The target is a RinA family phage transcriptional activator from Clostridia, or possibly one domain of it: MQQLLYSGGESFIEIKTIERQLIKELKRNGLWNYGKEAITHTLHDIERFKKFITLIQDNAISSEEKYSAAIYVKTFNNSLKLLSNMIDERDFSIFYNYYVLDKNRNIISDALNIDVTTISRTKYKALRVLSIILYPDLNMLDMII

The starting antibody Fv, with its heavy (HC) and light (LC) chains each numbered sequentially: VH: QVQLVQSGAEVKKPGSSVKVSCKASGGQIIFSAISWVRQAPGQGLEWMGWILPIRDRKNYAQKFQGRVIITADESSNTAYMELNSLKSEDTAVYYCAKNLFGLPPGSSSLIRLILDIWGQGTMVTVSS VL: DIVLTQTPLSLPVSLGDQASISCRSSQSLLDSNGNNYLHWYLQKPGQSPKLLIYKASNRASGVPDRFSGSGSGTDFTLKISRVEAEDLGVYFCSQSVQSYRVTFGAGTKLELK

Folding the sequences together gives this model.
Amino acid sequence: MQQLLYSGGESFIEIKTIERQLIKELKRNGLWNYGKEAITHTLHDIERFKKFITLIQDNAISSEEKYSAAIYVKTFNNSLKLLSNMIDERDFSIFYNYYVLDKNRNIISDALNIDVTTISRTKYKALRVLSIILYPDLNMLDMII
Amino acid sequence: QVQLVQSGAEVKKPGSSVKVSCKASGGQIIFSAISWVRQAPGQGLEWMGWILPIRDRKNYAQKFQGRVIITADESSNTAYMELNSLKSEDTAVYYCAKNLFGLPPGSSSLIRLILDIWGQGTMVTVSS
Amino acid sequence: DIVLTQTPLSLPVSLGDQASISCRSSQSLLDSNGNNYLHWYLQKPGQSPKLLIYKASNRASGVPDRFSGSGSGTDFTLKISRVEAEDLGVYFCSQSVQSYRVTFGAGTKLELK
């Protein structure tokens, strides 16, 4: 936990003193859904990762811009490596082919001999784990109470 | 659009070694299954082995076991194939190729290699 | 080891002809789920191989629909409905039903008469 909180550039998990009574009421009214917010941000980060991979190979941009893109890609690669160690190899493969390589579920289903329903459930479950890696504070807030 | 660009042609003496590079663009080598295939002049294709860097997994065809070393370097986004104890029959064009699915599961029951993207090839000539 | 036998080894054609290339396997290429792990590659003169058909009948991205693959188990066929000049070269079948293994057929050279 502390080693993860020490990583540079990433948001530090801060355990805040939150009124438990207020949180309960917000959850009852559907106004406390930080896990869903973390998923949304994670999807945006995946799209940014894919765009920055293209920028690294673009001969028309400056060396400084390529360097910045390479740092971002390297940092995101580290998050993907952590994900790959936290979930089953099959599940990481499904996630990567779907969200990063943009292969549709039928193609993945045929390649891996797994039904489309299992692909759909598995890719989302992996995305949730990645959201915890990237946004532990948002996910911690959703778990309070 | 993943592209694979290989190092230039080499001329080697018998008994020496060669190390061919394969640099990826438009994709990340760490998450790719990369195979190496060679083709002697006028001959067919011969699979040599593969690597999946994220899982530290590699496997070599039995014919090349003990002579071939396949590696990858994340920082340079490059895969390498080194062939030792070269003989004249090792004269060939050497290709790197990426699997259609950039990250197969890695388990033996799920590994089905389908070589989608190929490098341009590297001619290695072994002559006395 | 699985041996892939291609016939013919050389196939002379005129442009516009239909062409048919056979690949026979010493063992079944069918997995327990009914998928055939037989693939087709084209190597044009002076170029790297290019994936045409994977899993017996699926065209790779950008491959024209004049290319079709068929077969199951041990017997497979690649058909070209109307040969164009850009289709000339050597066609290889390949299997990946074995874990960690890829083998290739000897190739079929498609050439002008």

Every structure and binding effect here is predicted by computer rather than measured.

Problem: Would HC Phe31Val + HC Leu100Tyr + HC Pro105Thr + LC Lys55Tyr change binding? HC Phe31 nestles among target Asn77, Leu80, Phe92 and Tyr96, while the others meet target Lys103, Leu112 and Asp110, respectively.

Solution: Yes, predicted binding is far weaker, and no reliable complex emerges. Valine may be too small to replace the ring, but any of the four substitutions could contribute.

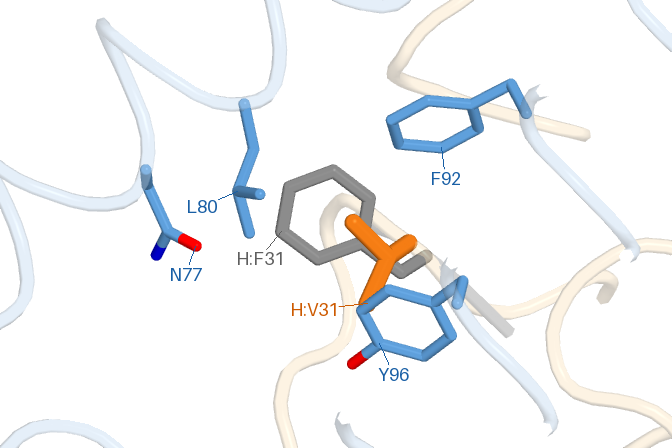
HC Phe31Val, old side chain gray and new orange, with target Asn77, Leu80, Phe92 and Tyr96 in blue. Only one of the repeated predictions is pictured each time, with dashes for its possible hydrogen bonds; the text counts only contacts that most of the models share.

Problem: HC Gly27 grazes target Ile53. Can you say whether the binder attaches better after HC Gly27Ala?

Solution: No, it is predicted to attach about as before. Alanine also just brushes target Ile53, so its methyl group seems to add little.

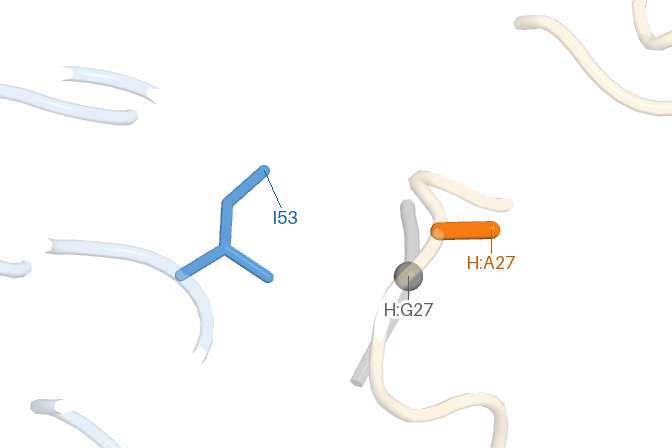
HC Gly27Ala beside target Ile53.

Problem: HC Leu103, in CDR-H3, lies against target Phe92, Ser93 and Tyr96, and its backbone hydrogen-bonds to that serine. Is HC Leu103Gln worth it?

Solution: Probably, yes. A gain in binding is predicted, making this the best design so far. Glutamine keeps only the packing against target Ser93, while HC Arg55 gains a hydrogen bond to the target's Ser84 backbone and HC Leu110 reaches target Leu112. The benefit may come from these adjustments elsewhere.

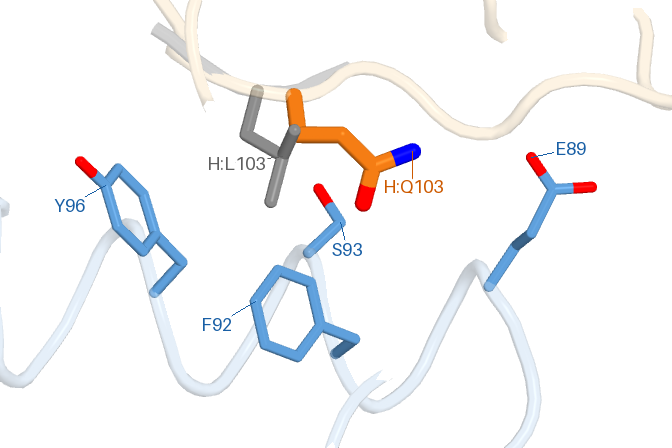
HC Leu103Gln with target Glu89, Phe92, Ser93 and Tyr96.

Problem: Does HC Phe31Ile + HC Arg55Met + HC Arg57Lys + LC Asn33Asp compromise recognition? HC Phe31 occupies the patch around target Phe92, both arginines form salt bridges with target Glu89, and LC Asn33 hydrogen-bonds to target Asn113.

Solution: Yes, predicted recognition suffers badly, with no dependable binding arrangement. Removing an aromatic ring and a paired positive charge together is a plausible cause.

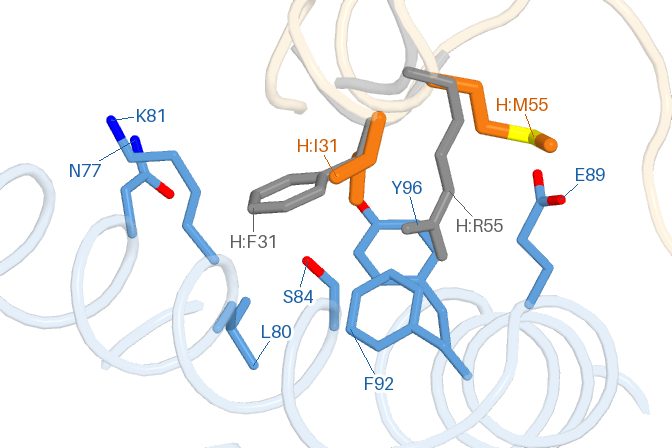
HC Phe31Ile + HC Arg55Met, overlaid on the earlier pose, near target Leu80, Glu89, Phe92 and Tyr96.

Problem: HC Pro104 skims target Ser93. Were the binder to carry HC Pro104Ile, how would it fare?

Solution: Likely worse than the best design so far. Isoleucine only skirts target Glu89 and Ser93. LC Asn35 gains a hydrogen bond to target Asn113, but HC Leu110 leaves target Leu112. Proline's rigidity may help this version of the loop.

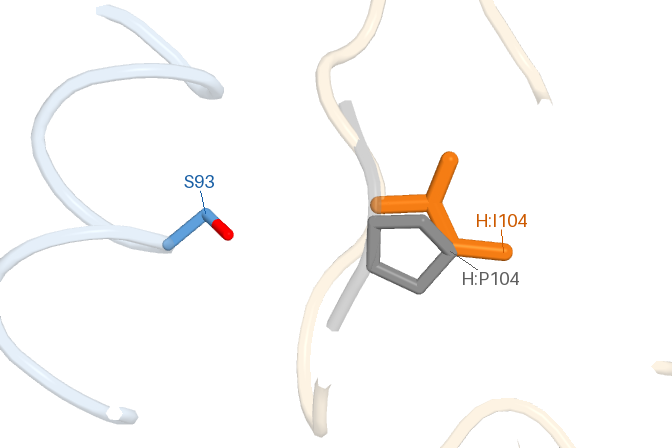
HC Pro104Ile beside target Ser93.

Problem: Weaker or stronger: the binder with HC Phe31Tyr + LC Lys55Leu? HC Phe31 touches target Asn77, Leu80, Lys81, Phe92 and Tyr96, and LC Lys55 hydrogen-bonds to the target's Asp110 backbone.

Solution: Much weaker in the prediction, which finds no convincing complex. Tyrosine's hydroxyl may fit this largely hydrophobic patch poorly, and leucine's side chain cannot hydrogen-bond. Either could be responsible.

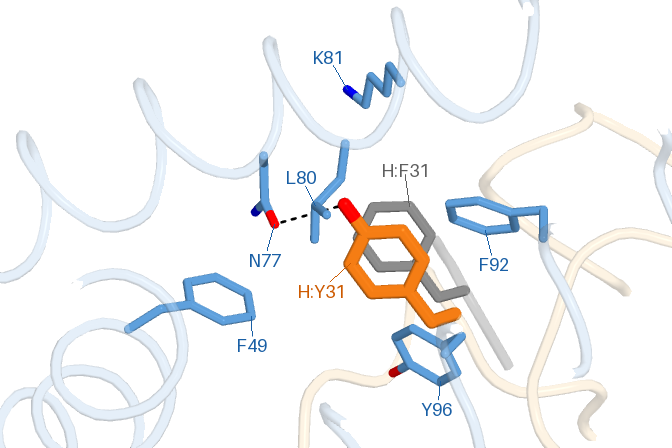
HC Phe31Tyr among target Phe49, Leu80, Phe92 and Tyr96.

Problem: The backbone of HC Gly102 hydrogen-bonds to target Asn97. Would HC Gly102Pro make any difference?

Solution: Yes, the candidate is expected to bind far more weakly, and its placement is uncertain. Proline lacks a backbone NH and restricts loop shape, so it probably disrupts that bond or the turn supporting it.

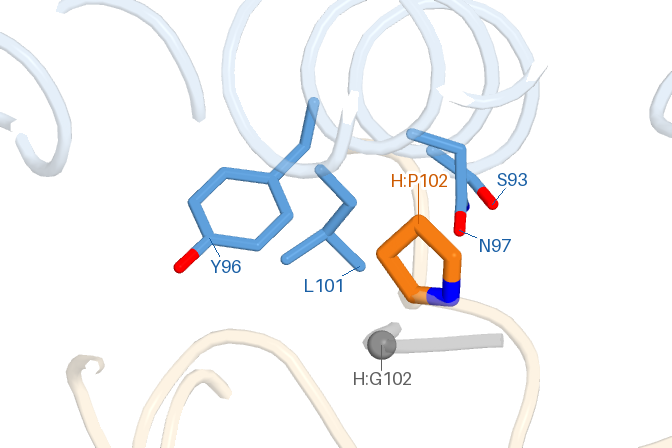
HC Gly102Pro, overlaid on the earlier pose, with target Ser93, Tyr96, Asn97 and Leu101.

Problem: Can you tell whether HC Arg55Glu + HC Gly106Ala makes the binder attach better? The arginine contacts target Ser84 and pairs with target Glu89, which also hydrogen-bonds to the glycine's backbone.

Solution: No, modelled attachment is far poorer, with no trustworthy pose. Repulsion between the new glutamate and target Glu89 is a likely factor, though alanine could also strain the loop.

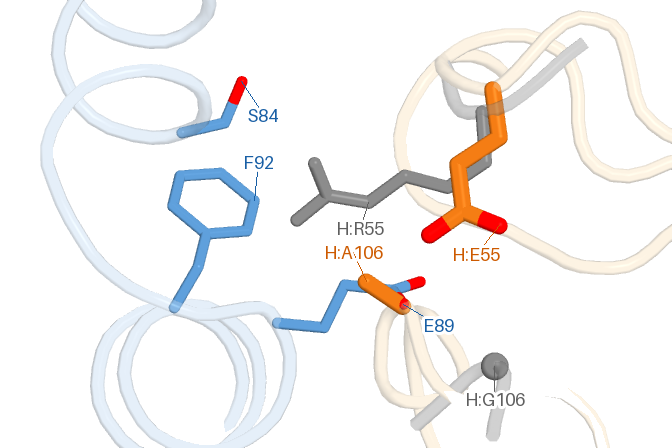
HC Arg55Glu + HC Gly106Ala, overlaid on the earlier pose, with target Ser84, Glu89 and Phe92.

Problem: Consider HC Gly26Thr + HC Gly102Pro + HC Pro104Ile + HC Gly106Tyr. HC Gly26 and HC Pro104 graze target Ile53 and Ser93, while the other two glycines hydrogen-bond to target Asn97 and Glu89. Worth it?

Solution: Probably not; binding is predicted to fall sharply, and no clear complex forms. HC Gly102Pro, so damaging alone, may be explanation enough.

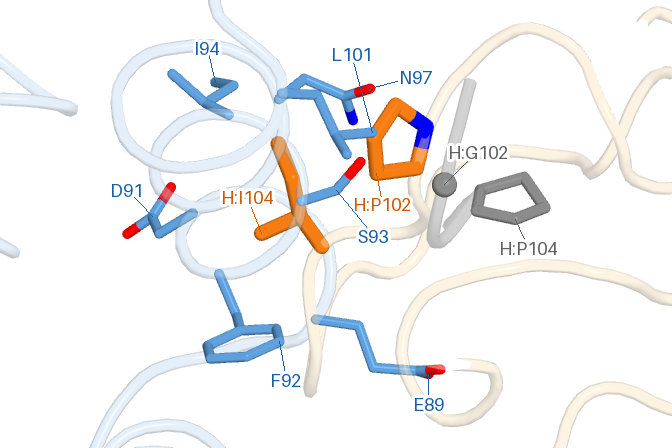
HC Gly102Pro + HC Pro104Ile, overlaid on the earlier pose, near target Glu89, Ser93 and Asn97.

Problem: HC Leu100 hydrogen-bonds to target Lys103 through its backbone. Does HC Leu100Phe compromise recognition?

Solution: No, predicted recognition is essentially unaffected. The bond survives and the ring rests against target Lys103 and Ile107. However, HC Phe101 trades target Ile107 for Ile108 and Leu112, so packing may simply be redistributed. The leucine stays.

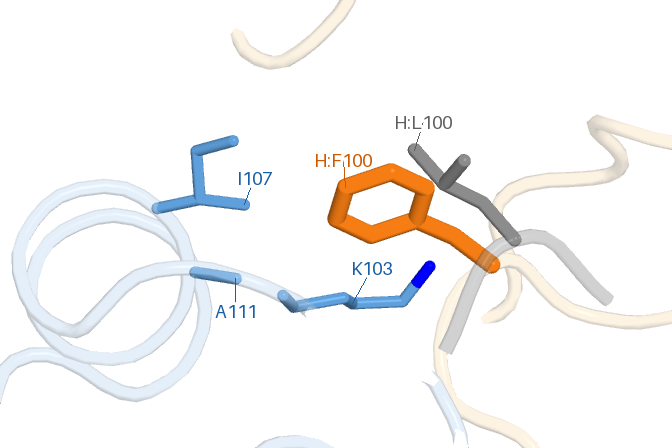
HC Leu100Phe with target Lys103, Ile107 and Ala111.

Problem: HC Ile54, in CDR-H2, leans on target Lys81 and Phe92. How would a binder carrying HC Ile54Val fare?

Solution: Likely worse than the best design so far. The shorter valine hardly reaches target Lys81 and Ser84, and the lost packing seems to matter in this setting.

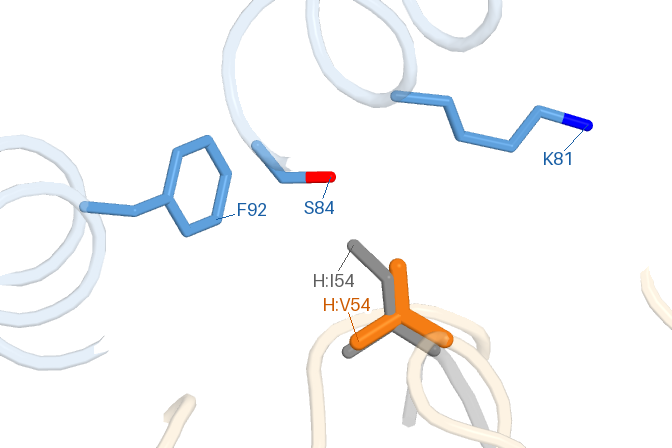
HC Ile54Val with target Lys81, Ser84 and Phe92.

Problem: HC Phe101 sits against target Asn97, Lys103, Ile107 and Ala111. Weaker or stronger with HC Phe101Leu?

Solution: Neither, by prediction. Leucine settles against target Asn97, Ala111 and Leu112, and HC Asp116 gains a salt bridge to target Lys103. The ring appears dispensable, though this candidate is not kept.

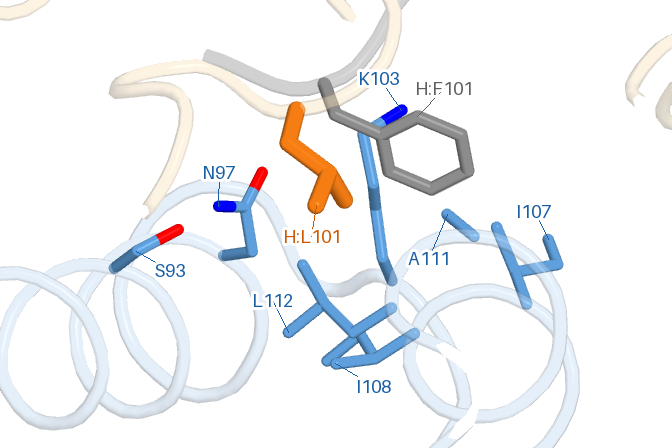
HC Phe101Leu with target Asn97, Lys103, Ile107, Ala111 and Leu112.

Problem: Would HC Ile30Leu + HC Phe101Ile + HC Pro104Ile + LC Arg101Leu alter binding? HC Ile30 touches target Lys81, HC Phe101 covers the patch around target Ala111, HC Pro104 skims target Ser93, and LC Arg101 makes no lasting contact.

Solution: Yes, predicted binding is far stronger, and all four substitutions carry forward. HC Leu30 spans target Asn77 and Lys81, and HC Ile101 meets target Asn97, Ala111 and Leu112. HC Ile104 remains peripheral and LC Leu101 has no steady partner, while HC Arg55 gains a hydrogen bond to target Asn85. The loops may fit better together, but no single substitution can take the credit, and HC Pro104Ile alone was unfavorable.

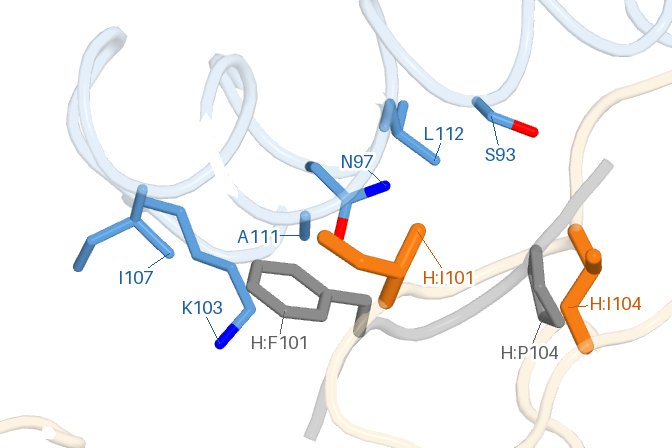
HC Phe101Ile + HC Pro104Ile with target Ser93, Asn97, Ala111 and Leu112.

Problem: Can you say whether attachment improves with HC Leu100Glu + HC Ile104Val + LC Tyr54Asn + LC Ser61Leu? HC Leu100 bonds to target Lys103, and framework LC Tyr54 rests on target Asp110 and Ala111. HC Ile104 brushes target Glu89 and Ser93, as LC Ser61 does target Ile107.

Solution: No, the binder is predicted to attach far less well. HC Glu100 keeps the backbone bond without adding a salt bridge, and HC Val104 stays peripheral. Both LC positions disengage, and LC Asn35 and LC Tyr37 release target Asn113. Lost light-chain support may explain much of the drop.

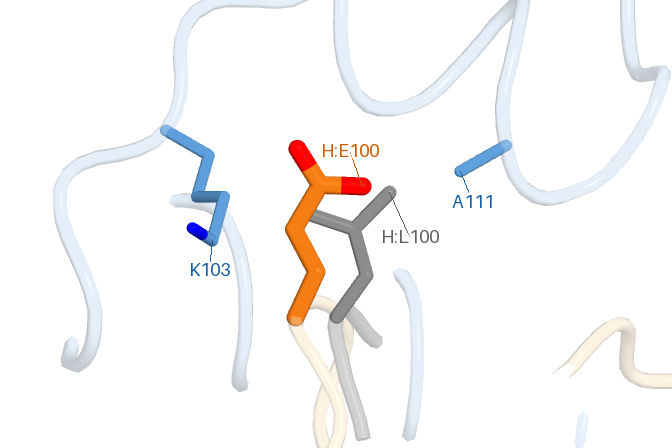
HC Leu100Glu with target Lys103 and Ala111.

Problem: HC Ile54 now leans on target Lys81, and HC Leu100 has its backbone bond to target Lys103. Is HC Ile54Val + HC Leu100Phe worth making?

Solution: Probably, yes. Binding is predicted to improve, and this becomes the best design so far. Valine only grazes target Lys81, but phenylalanine keeps the bond and covers target Lys103, Ile107 and Ala111. Framework HC Glu74 also gains a salt bridge to target Lys74. Neither substitution helped alone earlier; perhaps the smaller neighbor, HC Ile101, now gives the ring room.

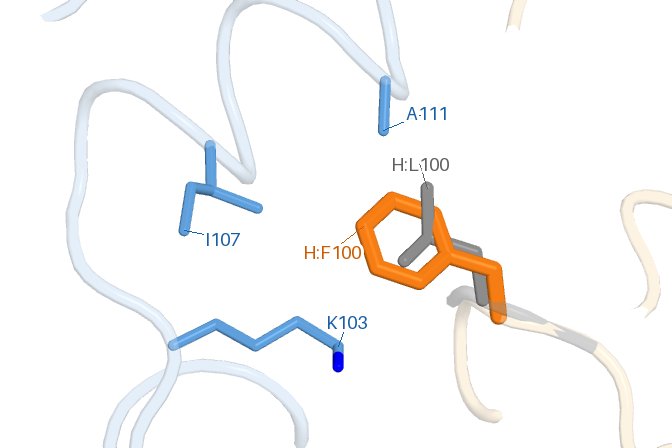
HC Leu100Phe beside target Lys103, Ile107 and Ala111.

Problem: Does HC Gly27Ala + HC Leu30Tyr compromise recognition? In CDR-H1, the glycine skims target Ile53 and the leucine spans target Asn77 and Lys81.

Solution: Yes, severely, according to the prediction. Alanine has no steady contact and tyrosine retains only target Lys81. HC Arg55 loses its bond to target Asn85, and HC Glu74 its bridge to target Lys74. Since the alanine was tolerated earlier, the bulky tyrosine is the likelier cause.

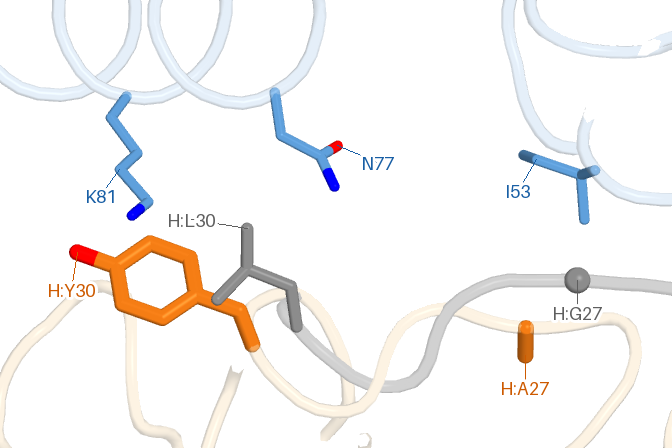
HC Gly27Ala + HC Leu30Tyr with target Ile53, Asn77 and Lys81.

Problem: Were the binder to carry HC Gly102Pro + LC Ala60Phe, how would it fare? The glycine still hydrogen-bonds to target Asn97, while the alanine has no regular target partner.

Solution: Likely far worse than the best design so far, with no reliable pose. The proline is again the main suspect.

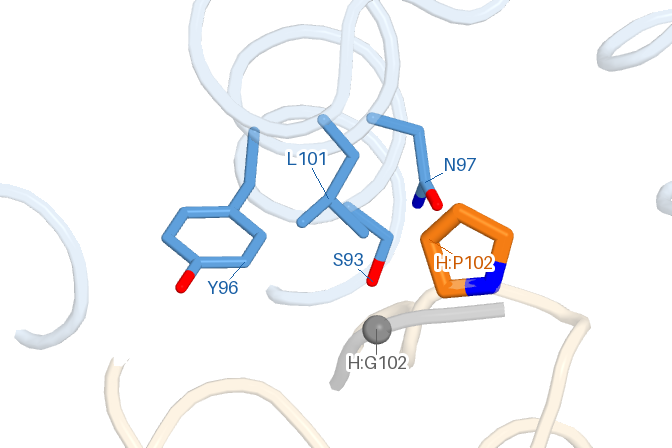
HC Gly102Pro, overlaid on the earlier pose, near target Ser93, Tyr96, Asn97 and Leu101.

The best design overall carries HC Ile30Leu + HC Ile54Val + HC Leu100Phe + HC Phe101Ile + HC Leu103Gln + HC Pro104Ile + LC Arg101Leu. Its interface is modelled with confidence, and it is predicted to bind far better than the start.

Its sequence: VH: QVQLVQSGAEVKKPGSSVKVSCKASGGQILFSAISWVRQAPGQGLEWMGWILPVRDRKNYAQKFQGRVIITADESSNTAYMELNSLKSEDTAVYYCAKNFIGQIPGSSSLIRLILDIWGQGTMVTVSS VL: DIVLTQTPLSLPVSLGDQASISCRSSQSLLDSNGNNYLHWYLQKPGQSPKLLIYKASNRASGVPDRFSGSGSGTDFTLKISRVEAEDLGVYFCSQSVQSYLVTFGAGTKLELK

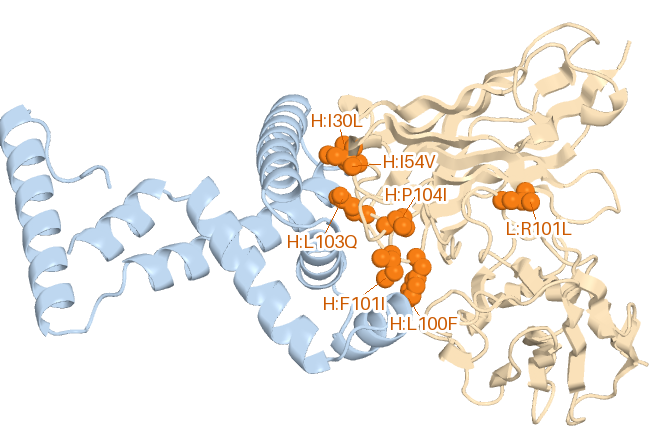
The final complex, target pale blue and binder pale orange, with side chains that differ from the start as orange spheres.

The predictions favor phenylalanine at HC 31, against target Leu80, Phe92 and Tyr96, with a moderate aliphatic side chain such as leucine at HC 30. They also favor complementary charges, with HC Arg55 facing target Glu89 and HC Glu74 facing target Lys74 and Lys81. In CDR-H3, they prefer aromatic HC Phe100 beside the smaller HC Ile101 around target Ala111, glycine at HC 102 bonding to target Asn97, and polar glutamine at HC 103 by target Ser93.

The clearest thing to avoid is proline at HC 102. Candidates that replace HC Phe31 or HC Arg55, put tyrosine at HC 30, or remove light-chain contacts near target Asp110 also fare poorly in the predictions, though those substitutions appear only in combinations.